Designing a minibinder against a DUF302 domain-containing protein

A proline flanked by two tyrosines marked the mostly helical binding site on the target, a DUF302 domain-containing protein from Bacillota. The binder was a helical miniprotein of 72 residues. All structures and changes in binding described here were computed, and none was measured.

The target sequence, possibly one domain of the protein, was: MANGPFIPYKMVSWLTTVREDIPTGLSYEALVTAFERKMGHWDRDAETALVKEHASWDKVQQAFDQMAGSHGLMIFSKIDQGRLVSLHNGIKKCVLYIVGNGVVAEPILTIDIRASLFVPFRVCLYDNGNPAGAIISYERPSSFLATLNQSALYPYGSLLDHRMNGVVQCILRKCQNQTL

The starting binder was: MKKYKQLKSLKEIEYMSAEELIEIAKELNEAGDFKLYKKVLDGVKEYYKDEHIIAVLQMFYDDDKKEYKEEQ

At the start, binder helix 2 rested against target Tyr154, while helix 4 ran across target Pro155 and Tyr156 toward Leu159, His162 and Arg163. Each variant was made from the best binder so far, the incumbent, and compared with it. Its mutations were carried forward only if it became the new incumbent.

The first variant was p.Ile53Val + p.Ala55Pro + p.Glu71Asn, all in helix 4. Ile53 lay against target Pro155, Ala55 grazed Tyr156, and Glu71 formed a salt bridge with Arg173. In the model, these mutations rendered the binder less sticky toward the target, and no reliable complex emerged. Proline lacks the amide hydrogen that a helix needs, so Pro55 was the likeliest cause.

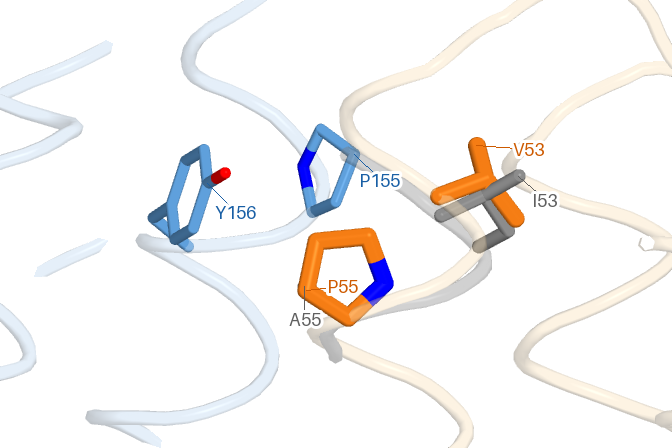
The site of p.Ile53Val + p.Ala55Pro, with old side chains in gray, new ones in orange, and target Pro155 and Tyr156 in blue. Throughout, dashed lines are the polar contacts of just the one model drawn; only those that persist from model to model count as bonds in the text.

In p.Val56Ala + p.Asp63Lys + p.Asp64Glu, the contact face of helix 4 was altered. Val56 had covered target Pro155 and Tyr156, Asp63 had paired with Arg163, and Asp64 had hydrogen-bonded to His162. Predicted binding worsened greatly, and the binder could not be placed with confidence. Alanine probably left the rings poorly covered, while lysine would have faced a like charge.

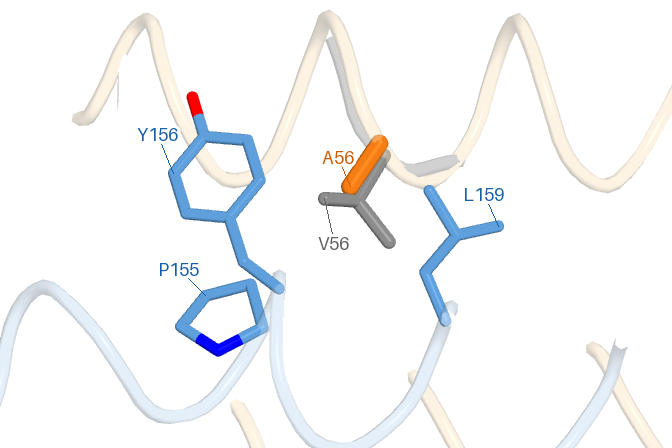
Mutation p.Val56Ala, superimposed on the earlier design, with target Pro155, Tyr156 and Leu159.

The variant p.Leu36Tyr + p.Glu70Ala changed residues in helices 3 and 4 that had no lasting contact with the target. Following these mutations, the binder was expected to bind more tightly, and it became the incumbent. Ala70 just brushed target Thr179 and Tyr36 stayed off the interface, so the contacts did little to explain the gain.

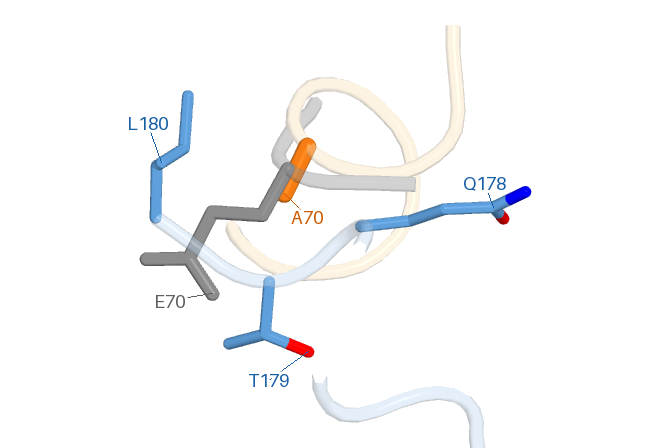
Mutation p.Glu70Ala beside target Gln178, Thr179 and Leu180.

Next came p.Ile22Gly + p.Lys26Leu + p.Ile53Leu. In helix 2, Ile22 leaned on target Tyr154 and Lys26 had no regular partner; in helix 4, Ile53 met target Pro155. The mutations made the modelled binder far less sticky, leaving its position uncertain. Glycine both removes a nonpolar side chain and loosens a helix, which may have accounted for much of the loss.

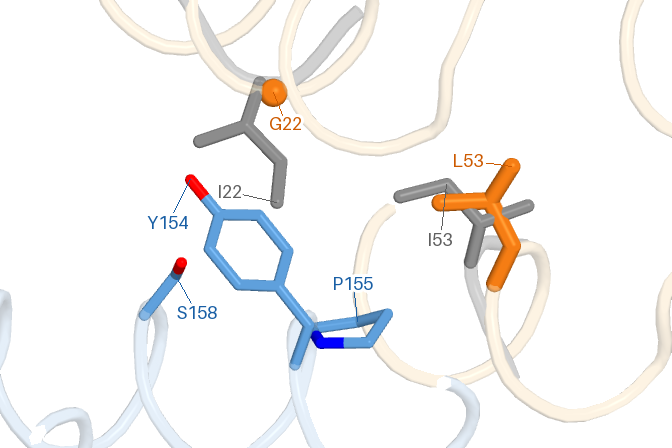
Mutations p.Ile22Gly + p.Ile53Leu with target Tyr154, Pro155 and Ser158.

The variant p.Lys26Leu + p.Asp62Asn replaced charged residues in helices 2 and 4, neither in steady contact with the target. Predicted binding held about level, and the incumbent stayed. Leu26 now lay against target His162, while Asn62 found no partner. In this pairing, an added contact brought no evident benefit.

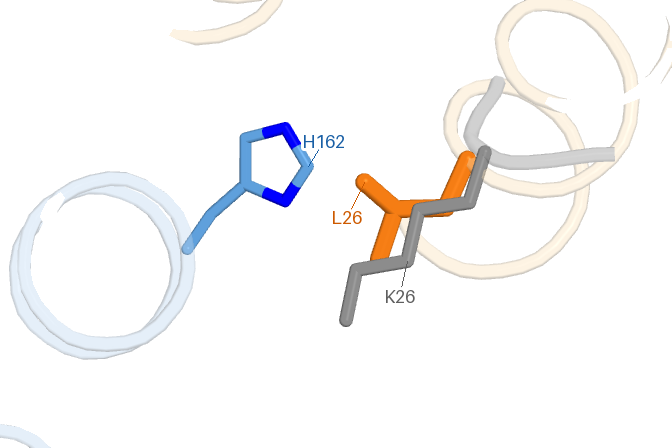
Mutation p.Lys26Leu beside target His162.

In p.Glu19Val + p.His52Gln + p.Phe60Tyr, both interface helices changed. Glu19 had rested on target Tyr154. His52 had nestled against target Ile111 and Tyr156, hydrogen-bonding to the latter, and Phe60 had spanned Ser158, Leu159 and His162. Following these mutations, the binder was predicted to bind much less tightly, with no dependable bound structure. Glutamine can form hydrogen bonds but lacks histidine's flat ring, so poorer packing was one possible cause.

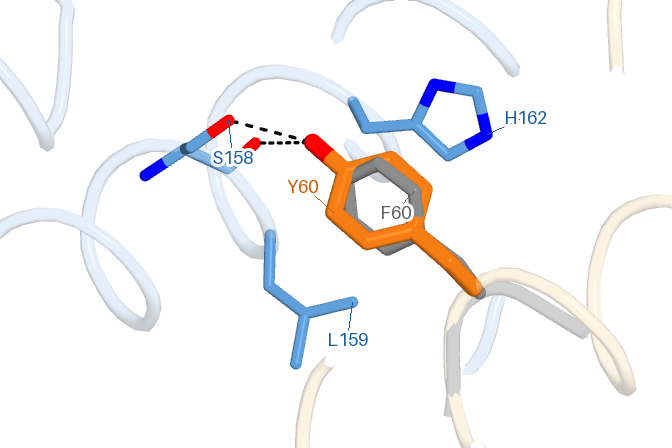
Mutation p.Phe60Tyr with target Ser158, Leu159 and His162.

The variant p.Ile22Ser + p.His52Phe + p.Glu67Asp altered the contacts of Ile22 with target Tyr154 and of His52 with Ile111 and Tyr156. Glu67, farther along helix 4, had only skimmed target His71, Cys170 and Arg173. In the model, the binder became far less sticky and its placement doubtful. Phenylalanine kept a ring but could not supply histidine's hydrogen bond, and serine offered little nonpolar surface; either could have mattered.

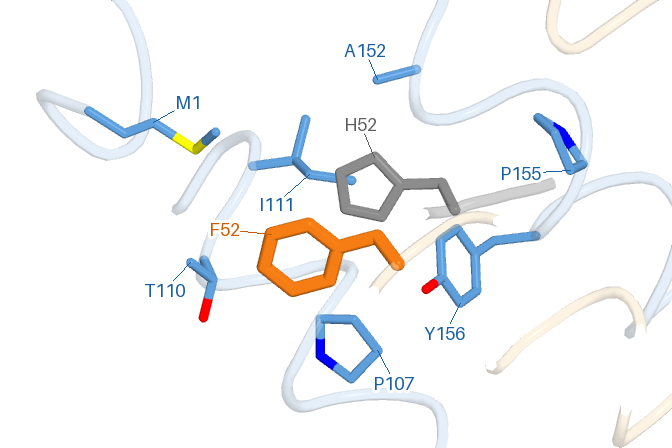
Mutation p.His52Phe among target residues including Ile111, Ala152, Pro155 and Tyr156.

The pair p.Ala18Ser + p.Phe60Tyr added a hydroxyl to each of two nonpolar side chains. Ala18 in helix 2 had touched target Tyr154, and Phe60 had covered Ser158, Leu159 and His162. Computed binding worsened. Ser18 scarcely reached Tyr154, whereas Tyr60 kept Leu159 and His162 and hydrogen-bonded to the side chain and backbone of Ser158. The new bonds perhaps failed to repay the cost of taking polar groups out of water.

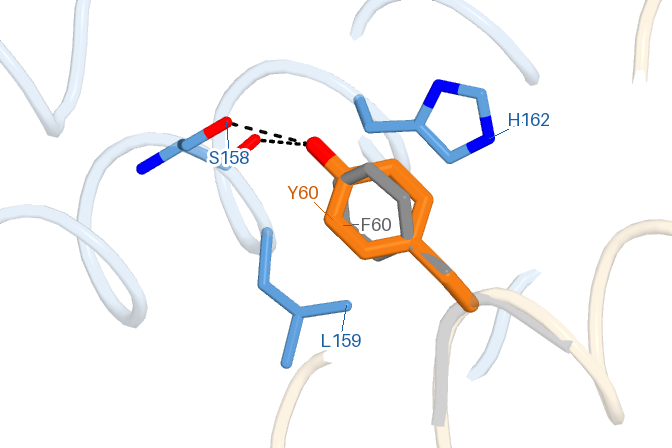
Mutation p.Phe60Tyr beside target Ser158, Leu159 and His162.

Next was p.Glu19Met + p.His52Phe + p.Glu71Trp. Glu19 had met target Tyr154, His52 had engaged Ile111 and Tyr156, and Glu71 by now touched Arg173 only lightly. Following these mutations, much weaker binding was expected, and no trustworthy complex was obtained. Loss of the His52 hydrogen bond was again a plausible reason, though two acidic side chains went with it.

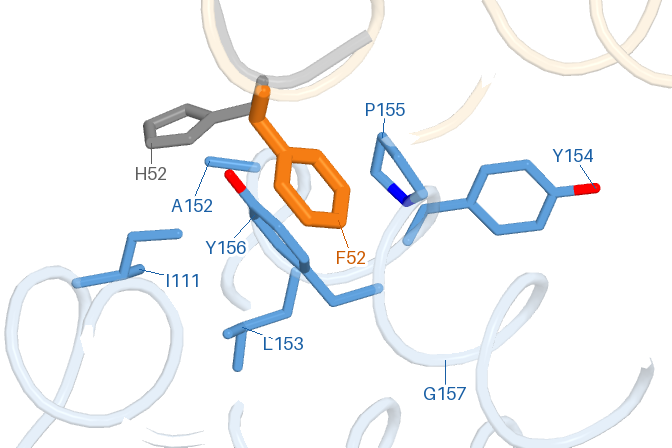
Mutation p.His52Phe, superimposed on the earlier design, with target residues including Ile111 and Tyr156.

In p.Ile22Phe + p.Asp63Arg + p.Glu67Asp, the residues replaced had, respectively, leaned on target Tyr154, bridged to Arg163, and grazed His71, Cys170 and Arg173. The mutations rendered the binder far less sticky in the prediction, which gave no clear docking arrangement. Arg63 probably repelled target Arg163, and the rigid ring of Phe22 may have fitted poorly.

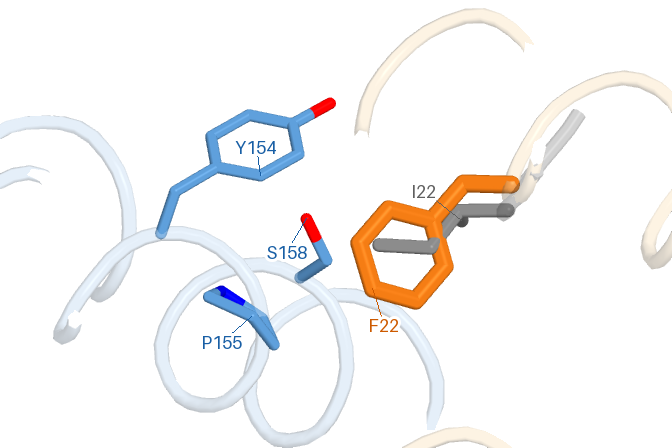
Mutation p.Ile22Phe, superimposed on the earlier design, with target Tyr154, Pro155 and Ser158.

The variant p.Lys26Leu + p.Glu51Lys + p.Ile53Val + p.Phe60Met followed. Lys26 and Glu51 lacked steady target partners, Ile53 sat on target Pro155, and Phe60 spanned Ser158, Leu159 and His162. Predicted binding improved, and all four mutations were kept. Leu26 and Met60 both lay against target His162, Val53 retained Pro155, and the unchanged Val56 now reached Leu159; Lys51 stayed off the interface. Flexible methionine may have let the helices settle more snugly, with leucine sharing the histidine ring, but no single mutation could be credited.

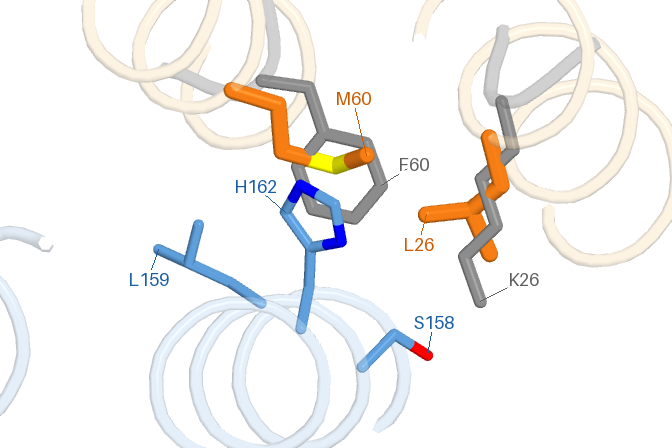
Mutations p.Lys26Leu + p.Phe60Met with target Ser158, Leu159 and His162.

The pair p.Gly32Glu + p.Glu46Lys changed a loop residue and a helix 3 residue, both outside the interface. Following these mutations, the binder was predicted to bind more tightly, and it became the incumbent. Neither new side chain engaged the target, so the contacts offered no explanation.

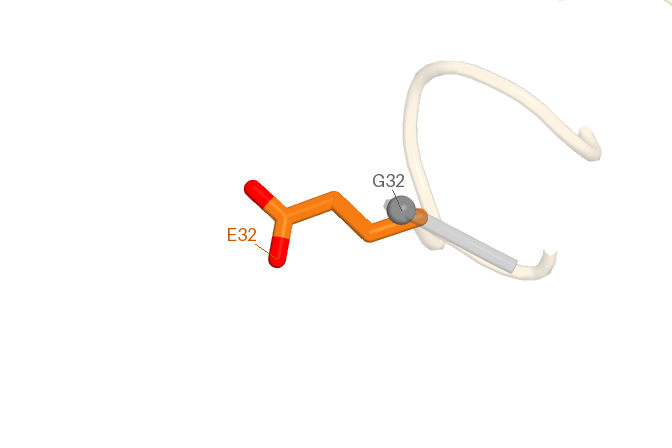
Mutation p.Gly32Glu, with no target residue close enough to draw.

In p.Tyr15Asn + p.Tyr48Glu, tyrosines in helix 1 and a loop were replaced, neither having a lasting target contact. The modelled binder was about as sticky as before, and the incumbent remained. The new residues also made no steady contact, consistent with neither ring being needed at the interface.

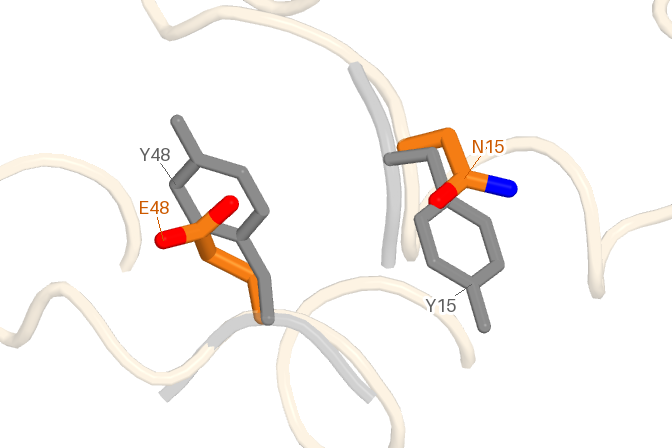
Mutations p.Tyr15Asn + p.Tyr48Glu, with no target residue close enough to draw.

The variant p.Ile22Met + p.Val56Ile exchanged nonpolar residues for others. In the incumbent, Ile22 touched target Tyr154, Pro155 and Ser158, and Val56 touched Pro155, Tyr156 and Leu159. Predicted binding worsened sharply, and the bound arrangement became uncertain. Hydrophobicity alone was apparently insufficient: isoleucine's extra carbon may have crowded the interface, or unbranched methionine may have had the less suitable shape.

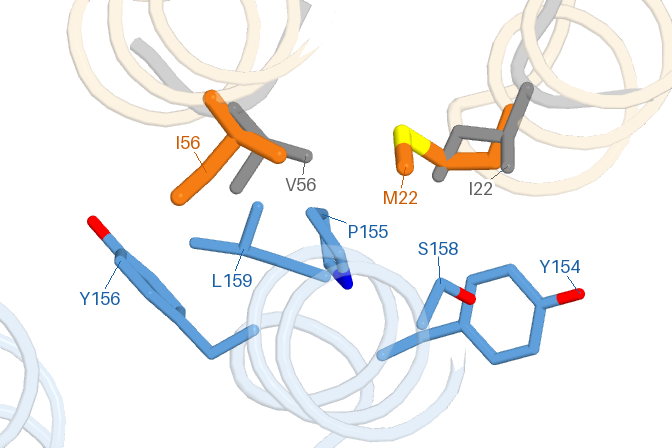
Mutations p.Ile22Met + p.Val56Ile with target Tyr154, Pro155, Tyr156, Ser158 and Leu159.

Next, p.Tyr48Glu + p.Leu57Ile + p.Tyr68Trp altered a loop position and two in helix 4, none in regular contact with the target. Following these mutations, tighter binding was predicted, and all three were carried forward. The new residues stayed off the interface, but binder Ala18 regained its contact with target Tyr154. A small shift in helix packing was a possible cause.

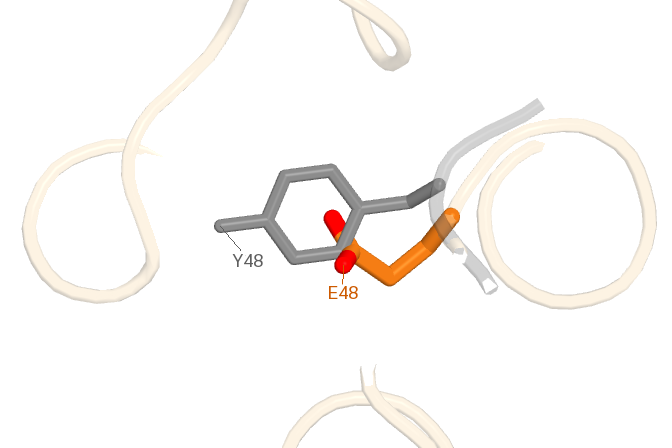
Mutation p.Tyr48Glu, with no target residue near enough to show.

The variant p.Ile22Tyr + p.Asp64Thr + p.Glu67Leu came next. Ile22 had lain against target Tyr154, Pro155 and Ser158, and Asp64 had hydrogen-bonded to His162. Glu67 by now had a hydrogen bond to target His71 and a salt bridge to Arg173. In the model, the mutations rendered the binder far less sticky. Tyr22 kept only Ser158, bonding to its backbone, Thr64 lost hold of the target, and Leu67 rested on target Ser70 and His71. These contacts probably could not replace the lost packing and polar pairs.

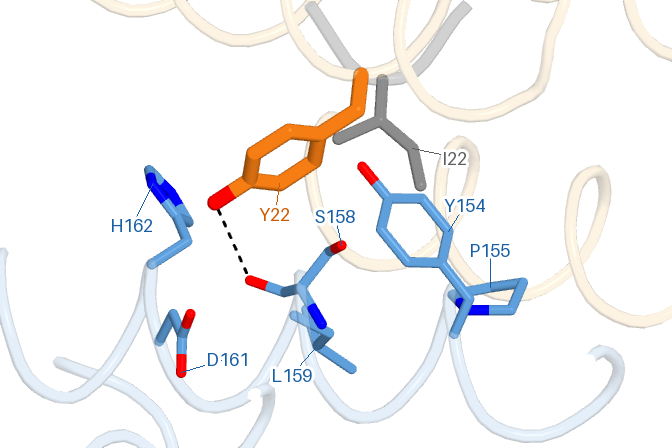
Mutation p.Ile22Tyr among target residues including Tyr154, Pro155, Ser158 and His162.

In p.Lys5Gln + p.Tyr15Glu + p.Glu48Tyr, two loop residues and one in helix 1 changed, none with a steady target partner. Predicted binding improved, and the variant became the incumbent, with Tyr48 restored. Binder Val53 renewed its contact with target Pro155, but the new residues made no lasting contacts, so their effect was presumably indirect.

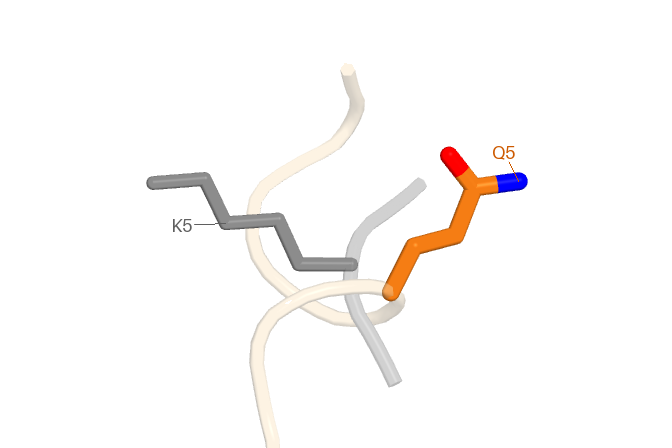
Mutation p.Lys5Gln, with no target residue near enough to show.

This incumbent was the best design overall, with a confidently modelled interface and far better predicted binding than the start. It carried p.Lys5Gln + p.Tyr15Glu + p.Lys26Leu + p.Gly32Glu + p.Leu36Tyr + p.Glu46Lys + p.Glu51Lys + p.Ile53Val + p.Leu57Ile + p.Phe60Met + p.Tyr68Trp + p.Glu70Ala.

Its sequence was: MKKYQQLKSLKEIEEMSAEELIEIALELNEAEDFKYYKKVLDGVKKYYKDKHVIAVIQMMYDDDKKEWKAEQ

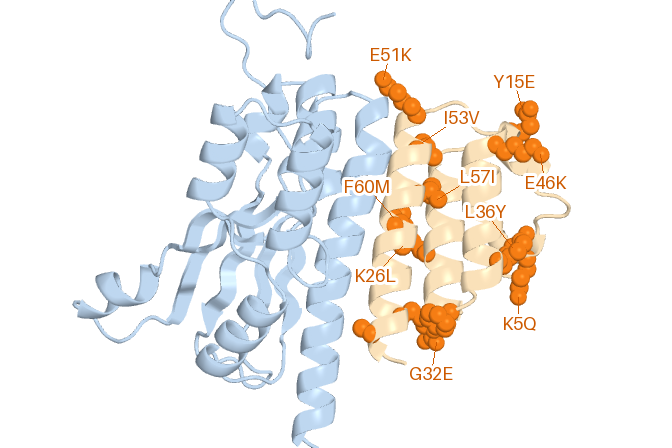
The whole final complex, with the target pale blue, the binder pale orange, and side chains that differ from the start as orange spheres.

The predictions favored closely fitted, mostly aliphatic side chains along the target's helical surface. From binder helix 2, Ala18 and Glu19 met target Tyr154, Ile22 met Ser158, and Leu26 met His162. From helix 4, Val53 and Val56 covered target Pro155, Val56 also reached Tyr156 and joined Met59 on Leu159, and Met60 lay on His162. Polar partners framed this patch: binder His52 hydrogen-bonded to target Tyr156 beside Ile111, Asp63 paired with Arg163, Asp64 with His162, Glu67 with target His71 and Arg173, and binder Glu71 with Arg173.

The predictions disfavored variants that replaced binder Ile22 or His52, resized Val56, put a positive charge at position 63, added hydroxyls at positions 18 and 60, or placed proline in helix 4. Because mutations always came in groups, these preferences remained inferences. The favored designs preserved the histidine and acidic contacts, adjusted the nonpolar packing around target Pro155 and His162, and otherwise varied positions outside the interface.